# Reading an Autophagy Protein's Surface, One Substitution at a Time

What makes this site hard to bind? It asks for two kinds of chemistry at once. Greasy and aromatic side chains offer a binder something to bury against, but lysines, arginines and a few acids lie among them. A good partner has to be oily in some places and correctly charged in others, often only a residue or two apart.

The target is an autophagy-related protein from Pentapetalae, and the binder is a 63-residue minibinder. Everything here, structures and outcomes alike, is computed; nothing has been measured at the bench.

Target sequence: MGKATAKRFKEEFTLEQRVQESRDMIAKHPDRVPVVAERYKKSDLPDLDKKKFLVPRDMPVGQFIRTLSGRLGVDPGKAMFVFVGNTLPQISSTIESVYNSYKEEDGFLYMCYGTENTFGSL

Starting binder: MKKKKKYWPGGIIIIDNKTGKELFEEPTEKYTEEEFERLFPEMAKRYRRFRRRYLRRYRRRRR

Folding the sequences together gives this model.
């Protein structure tokens, strides 16, 4: 049995496993959407130990970010950001609207989180 | 007359990676956009400012 390395969700599970899981999650909780949140590789934030979420469809992105900040122990006053693809969703967008626009073929919405230094400076 | 409270029952559900067990948060209060900005003004301001800067720079790189 080999040692598990810190892998991205897509590296850890096959497409078929991910499709089945997202379908099961939606079927069990139709008022929610499945989201995977992972650290942007260059961020100094910690990795989430639990990265799969069922997020209420009408929850604004801003409230979801606040939840992630709490789980990561980030001071609420710190600037935390999430990316979907190559963009940042509006803080007032519902999770459902972001999901419908950016969900991947496996049925999950993928978000990368980081701080301002991660994305804006270099 | 005060605003009526609204909630997401069970809040966000978090899936334990190893067991698949669902971990529920207590009901999460819904905030209007105005309430969110009043309660978390620095977060909202910095996010919008950063987003605006990023999208402007991203657009330039694609030209």

Each variant below is compared with the incumbent, the best design so far.

## E22Q + L23D

What happens when binder loop residue E22, which forms a salt bridge with target K28 and hydrogen-bonds to H29, becomes glutamine, while strand residue L23, resting against K50, becomes aspartate?

Prediction: The variant underperforms in silico, and the incumbent stays. Q22 keeps only faint contact with K28 and H29, while D23 gains a salt bridge with K50. Losing the negative charge beside K28 may cost more than the new one returns, though the pair is not separated.

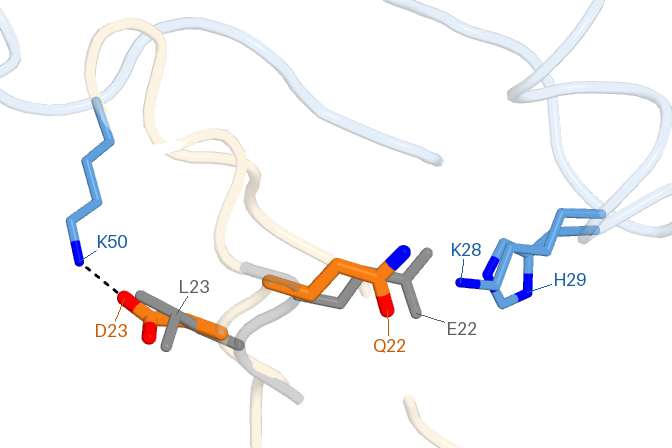
Close-up of E22Q + L23D, with the old side chains gray, the new ones orange and target residues K28, H29 and K50 blue. Each close-up shows one of several predicted models, with close polar atoms joined by dashes; the description keeps to bonds found in a majority of the models.

## R51M

R51, on the binder's second helix, lies along L88 and Q90 and hydrogen-bonds to the backbone of L88. Can methionine stand in?

Prediction: Predicted affinity is lower, so the incumbent stays. M51 still touches L88 and Q90, but its side chain cannot replace the hydrogen bond, which is the likely reason.

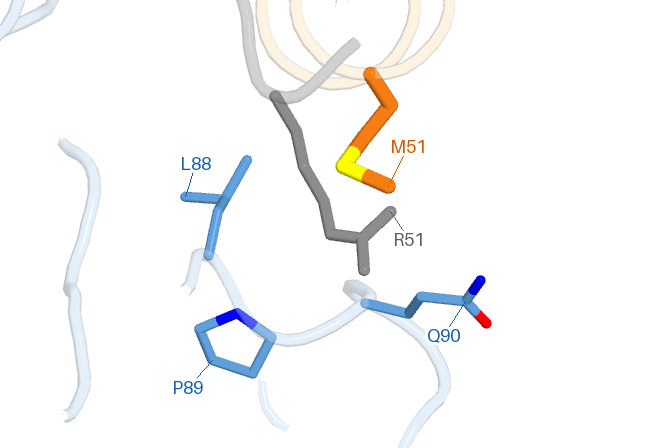
Close-up of R51M, with target residues L88, P89 and Q90.

## Y47V

Y47, also on helix 2, sits among I65, F81, L88 and I91 and hydrogen-bonds to the backbone of P89. What if it shrinks to valine?

Prediction: This substitution is predicted to be very harmful, and the incumbent stays. The model places V47 without confidence, so its contacts cannot be read. Valine is much smaller and has no hydroxyl, which probably leaves both the greasy contacts and the hydrogen bond unfilled.

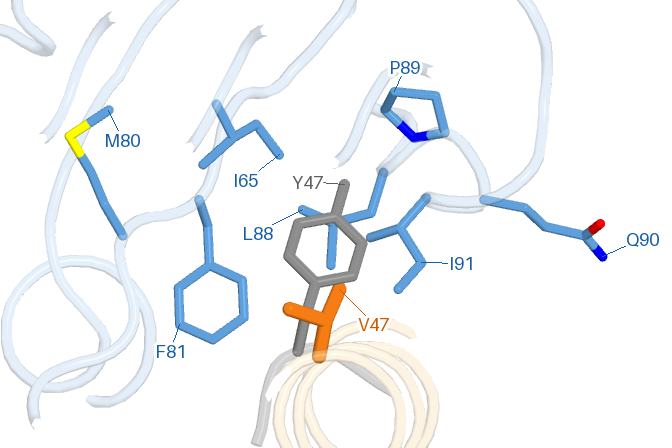
Close-up of Y47V, with target residues I65, M80, F81, L88, P89, Q90 and I91.

## N17D + E26I

Loop residue N17 makes only slight contact with K51 and K52, and strand residue E26 has no lasting contact with the target. What do aspartate at 17 and isoleucine at 26 do?

Prediction: The variant outperforms the incumbent in silico and replaces it. D17 now lies against K50 and K51, hydrogen-bonds to the backbone of K51, and pairs through its own backbone with K52. I26 reaches T67 and R71. A negative charge among lysines is a plausible gain, but the two substitutions arrive together and share the credit.

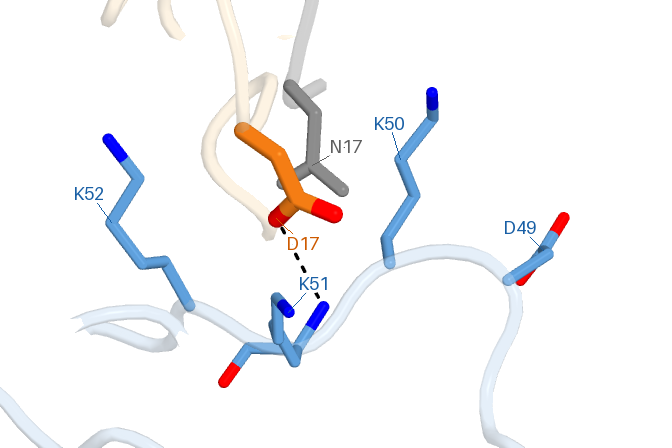
Close-up of N17D, with target residues D49, K50, K51 and K52.

## G20N

Loop residue G20 only grazes E21 and K52. Would asparagine make more of the spot?

Prediction: The substitution is predicted to be harmless, with no clear change, so the incumbent stays. N20 hydrogen-bonds to K52 and to the backbone of E21, and also touches M25. These extra contacts bring no predicted gain, and the contacts alone do not say why.

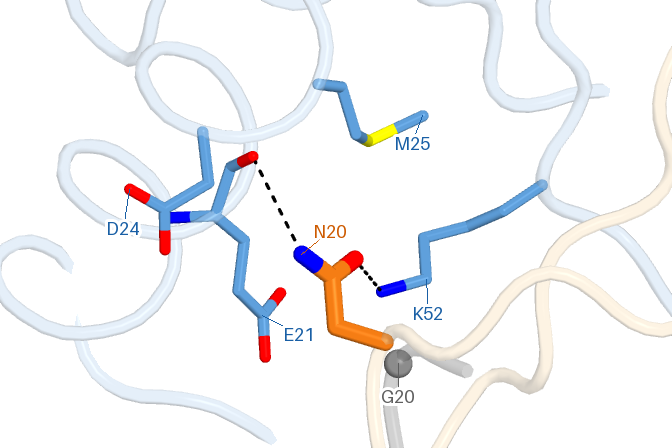
Close-up of G20N, with target residues E21, D24, M25 and K52.

## W8V + Y54M

Loop residue W8 covers P56, D58, M59, P60 and Q63 and hydrogen-bonds to D58. Helix 2 residue Y54 touches F83, N86 and L88 and hydrogen-bonds to the backbone of N86. What if both aromatics go?

Prediction: The modelled interaction gets weaker, and the incumbent stays. V8 has no lasting contact with the target; M54 meets L88 and F119 but loses the hydrogen bond. Valine is probably too small to fill tryptophan's place, although the share owed to each substitution is unknown.

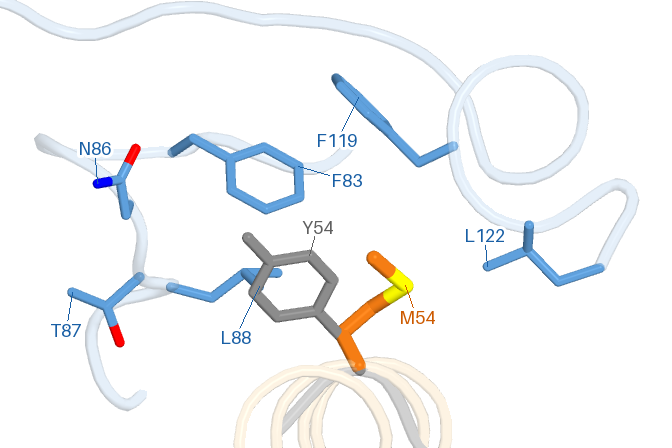
Close-up of Y54M, with target residues F83, N86, T87, L88, F119 and L122.

## I26N + R53N

I26 rests on T67 and R71, while helix 2 residue R53 has no steady contact in the incumbent. What does asparagine do at both positions?

Prediction: The variant underperforms in silico, and the incumbent stays. Neither asparagine settles against the target, and the salt bridge between binder D16 and K50 disappears too. Swapping a greasy side chain for a polar one at 26 is a likely contributor, but R53N is not ruled out.

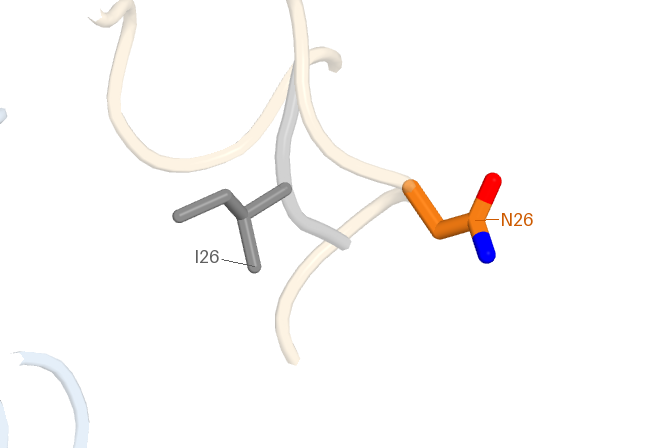
Close-up of I26N, with the old binder laid onto the new pose and no target residue close enough to be drawn.

## T28L + R46M

Loop residue T28 touches M59. R46, on helix 2, lies against A79 and hydrogen-bonds to the backbone of G77. How do leucine and methionine compare?

Prediction: Predicted affinity is lower, and the incumbent stays. L28 adds T67 to its contacts, whereas M46 keeps only A79. D17 also loses its touch on K50 and its hydrogen bond to K51's backbone. Methionine lacks arginine's positive charge, which may matter, but the pair leaves the cause open.

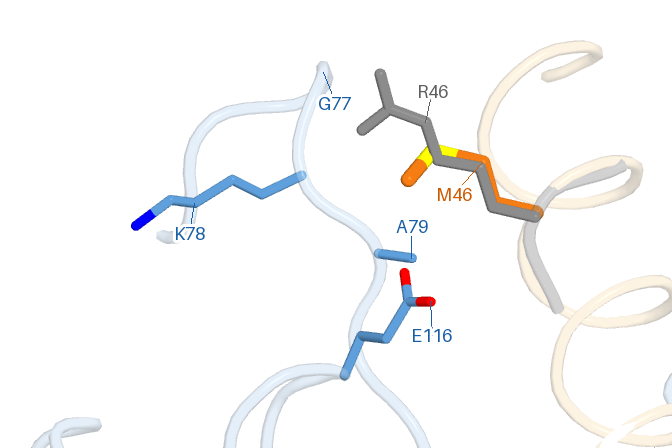
Close-up of R46M, with target residues G77, K78, A79 and E116.

## W8Y

W8 is still in place, spread over P56, D58, M59, P60 and Q63, with a hydrogen bond to D58. What if a smaller aromatic, tyrosine, takes over?

Prediction: The substitution is predicted to be helpful, and the variant becomes the incumbent. Y8 keeps P56, D58 and M59 but gives up P60, Q63 and the hydrogen bond. Nearby, T28 and the backbone of E29 now engage Q63. Y8 itself touches less than W8 did, so its contacts do not explain the gain.

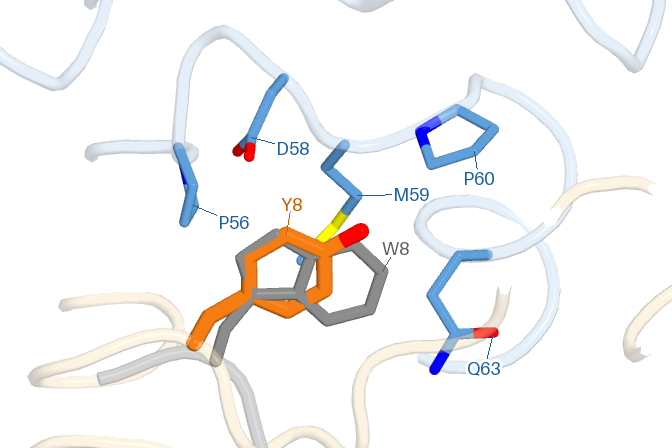
Close-up of W8Y, with target residues P56, D58, M59, P60 and Q63.

## Y8F + F36L

Y8 touches P56, D58 and M59; helix 1 residue F36 sits against G62, R66 and I91. What follows from removing the hydroxyl at 8 and the aromatic ring at 36?

Prediction: The variant underperforms by a wide margin in silico, and the incumbent stays. F8 keeps all three contacts, while L36 shifts to P60 and Q63. Leucine's lack of an aromatic ring may be part of the problem, but the loss of tyrosine's polar group cannot be excluded.

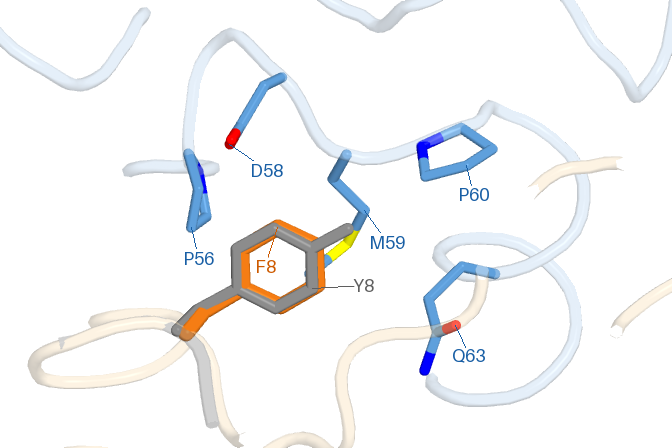
Close-up of Y8F, with target residues P56, D58, M59, P60 and Q63.

## I12N + D17Y

Strand residue I12 is buried against F53, M59, F64 and T67. D17 works the lysine stretch, touching K50 and K51 and hydrogen-bonding with the backbone of K51. What do asparagine and tyrosine do there?

Prediction: The modelled interaction gets much weaker, and the incumbent stays. Neither new residue is placed confidently, so no contacts can be read. A polar side chain in a greasy spot and a lost negative charge among lysines are both reasonable suspects.

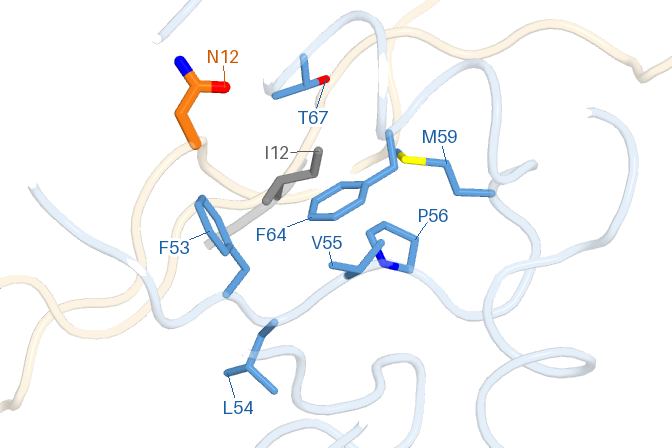
Close-up of I12N, with the variant laid onto the earlier design's pose and target residues F53, L54, V55, P56, M59, F64 and T67.

## I12V + T28V

I12 is back among F53, M59, F64 and T67, and T28 touches M59 and Q63. What if both become valine?

Prediction: Predicted affinity is higher, and the variant becomes the incumbent. V12 keeps F53, M59 and T67 but not F64; V28 keeps both of its contacts. Trading threonine's hydroxyl for a nonpolar group beside M59 may help, though neither valine can be credited alone.

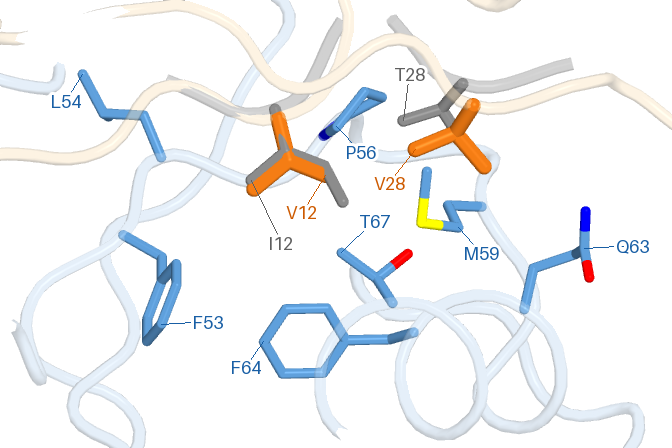
Close-up of I12V + T28V, with target residues F53, L54, P56, M59, Q63, F64 and T67.

## G20N + R46K

G20 still only grazes E21 and K52, and R46 still touches A79 and hydrogen-bonds to G77's backbone. What do asparagine and lysine change?

Prediction: The pair is predicted to be harmless, with no clear shift, and the incumbent stays. N20 again gains hydrogen bonds to K52 and E21's backbone. K46 keeps A79 but loses the hydrogen bond. Lysine preserves the positive charge, which may be why the swap is tolerated.

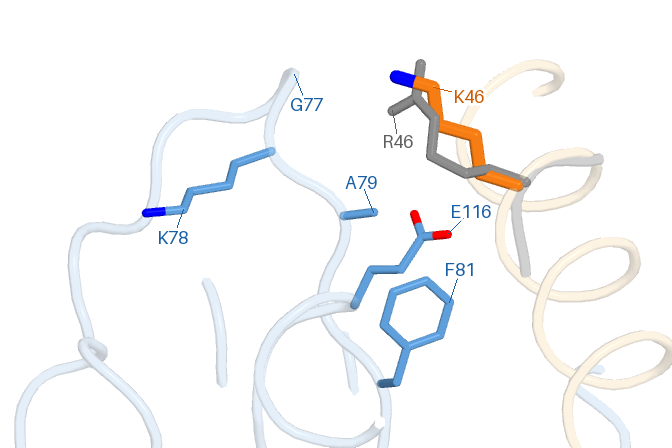
Close-up of R46K, with target residues G77, K78, A79, F81 and E116.

## K30E + Y58R

Loop residue K30 forms a salt bridge with D58. Y58, near the end of helix 2, touches N86 and hydrogen-bonds to it. What if K30 reverses its charge and Y58 becomes arginine?

Prediction: This variant is predicted to be very harmful, and the incumbent stays. E30 puts a negative charge near the equally negative D58, a likely source of repulsion. R58 still touches N86 and hydrogen-bonds to its backbone, but its share of the loss is not isolated.

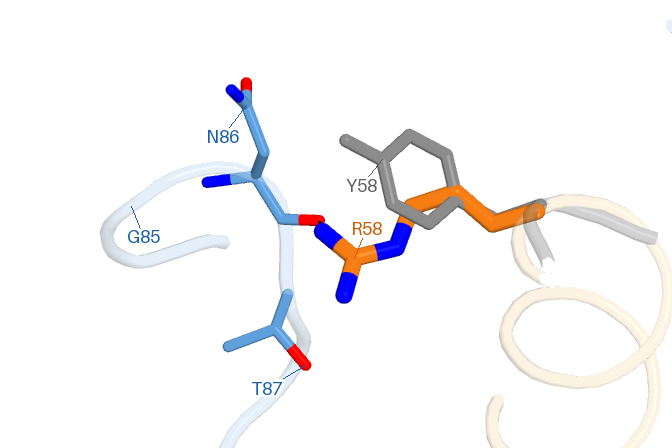
Close-up of Y58R, with target residues G85, N86 and T87.

## Y31K + L55V

Loop residue Y31 lies on Q63, and helix 2 residue L55 lightly touches T87. Do lysine and valine serve as well?

Prediction: The variant underperforms in silico, and the incumbent stays. K31 still reaches Q63, while V55 loses its slight contact. V28 also lets go of Q63, and E33 of S92. Lysine lacks tyrosine's aromatic ring, a possible factor, but the contacts give no firm explanation.

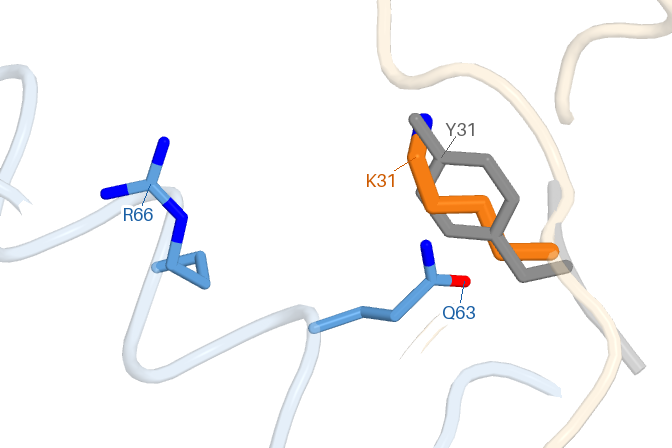
Close-up of Y31K, with target residues Q63 and R66.

## G10A + E29D

Loop residue G10 brushes R32, and E29 hydrogen-bonds to Q63 through its backbone. Can the binder absorb two changes this small?

Prediction: Predicted affinity is much lower, and the incumbent stays. A10 only grazes D31, R32 and P56, and D29 keeps its backbone bond. Nearby, though, P9 loses its backbone hydrogen bond to R32 and Y8 loses P56. Alanine's added bulk may disturb this stretch, but the pair is not separated.

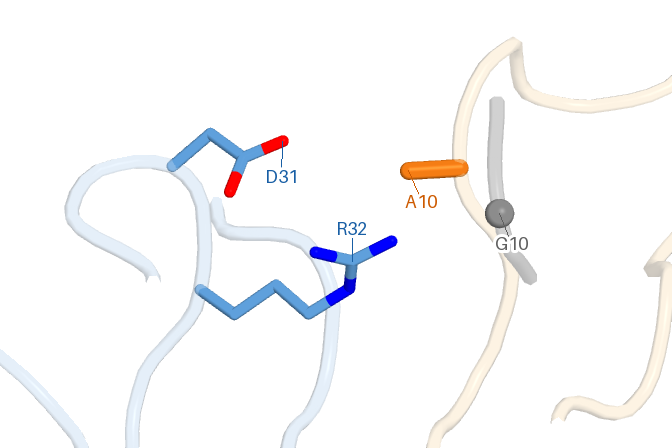
Close-up of G10A, with target residues D31 and R32.

## I14S + V28Y

Strand residue I14 covers K50, F53 and R71, while V28 touches M59 and Q63. What do serine and tyrosine do?

Prediction: The modelled interaction gets much weaker, and the incumbent stays. S14 keeps only F53, whereas Y28 gains P56. Serine is smaller and more polar than isoleucine, which probably hurts, though the bulk of Y28 may also contribute.

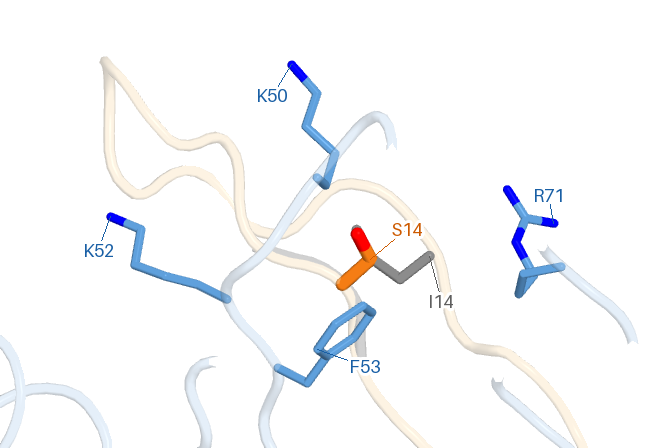
Close-up of I14S, with target residues K50, K52, F53 and R71.

## G20N, on the current incumbent

Glycine at 20 still barely meets E21 and K52. Does asparagine alone fare differently in this newer background?

Prediction: No clear difference appears; the substitution is predicted to be harmless, and the incumbent stays. N20 once more hydrogen-bonds to K52 and E21's backbone and touches M25, while D17 loses its contact with K51. As before, added contacts do not become a predicted gain.

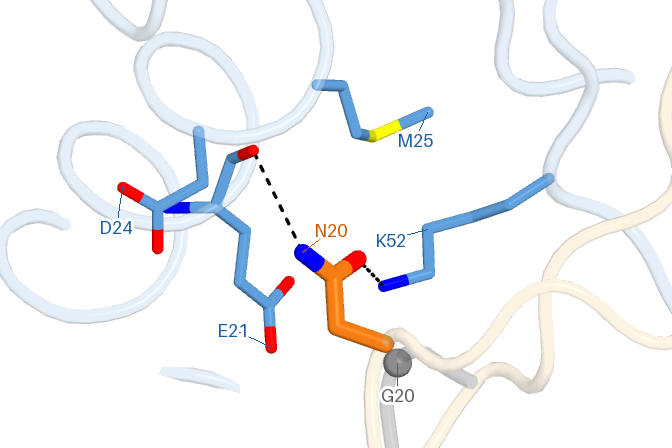
Close-up of G20N, with target residues E21, D24, M25 and K52.

## The final design

Which design is left standing? It is the incumbent carrying N17D, E26I, W8Y, I12V and T28V, and it outperforms the starting binder by a wide margin in silico.

Final binder: MKKKKKYYPGGVIIIDDKTGKELFEIPVEKYTEEEFERLFPEMAKRYRRFRRRYLRRYRRRRR

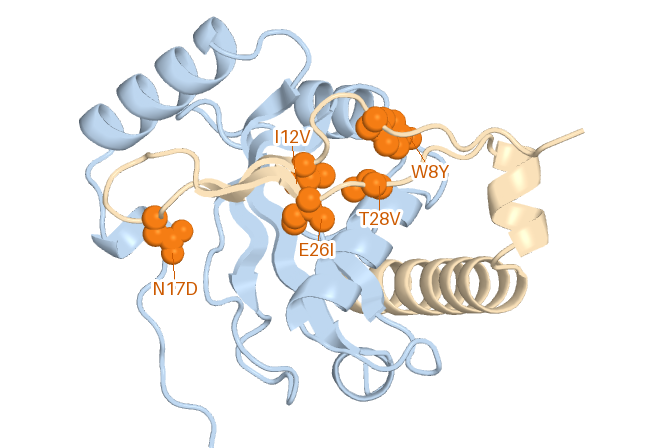
The whole final complex, with the target pale blue, the binder pale orange and the side chains that differ from the start shown as orange spheres.

## What does this target want from a binder?

The predictions favor a greasy first strand. Position 12 suits a branched, nonpolar side chain against F53, M59 and T67, and position 14 seems to want the same near F53 and R71. Polar replacements at both fare far worse, though always with a partner change. Position 26 also appears to prefer isoleucine to a polar residue, with the same caution.

On helix 2, the clearest lessons come from single substitutions: keep tyrosine at 47, among I65, F81, L88 and I91, and keep arginine at 51, where it hydrogen-bonds to L88's backbone. Position 46 appears to accept lysine in place of arginine; methionine there is less promising, but was tried only alongside T28L.

At position 8, facing P56, D58 and M59, tyrosine is favored over tryptophan. Valine and phenylalanine appear only in losing pairs, so their own effects stay uncertain. Position 28 seems to suit a modest nonpolar side chain such as valine beside M59.

Charge should complement the target. Acids at 17 and 22 suit the neighborhoods of K50, K51 and K28, while a positive residue at 30 suits D58. Reversing that last charge is best avoided.

Finally, more contacts do not guarantee a better prediction. G20N adds several without visible benefit, while W8Y gives some up and still comes out ahead.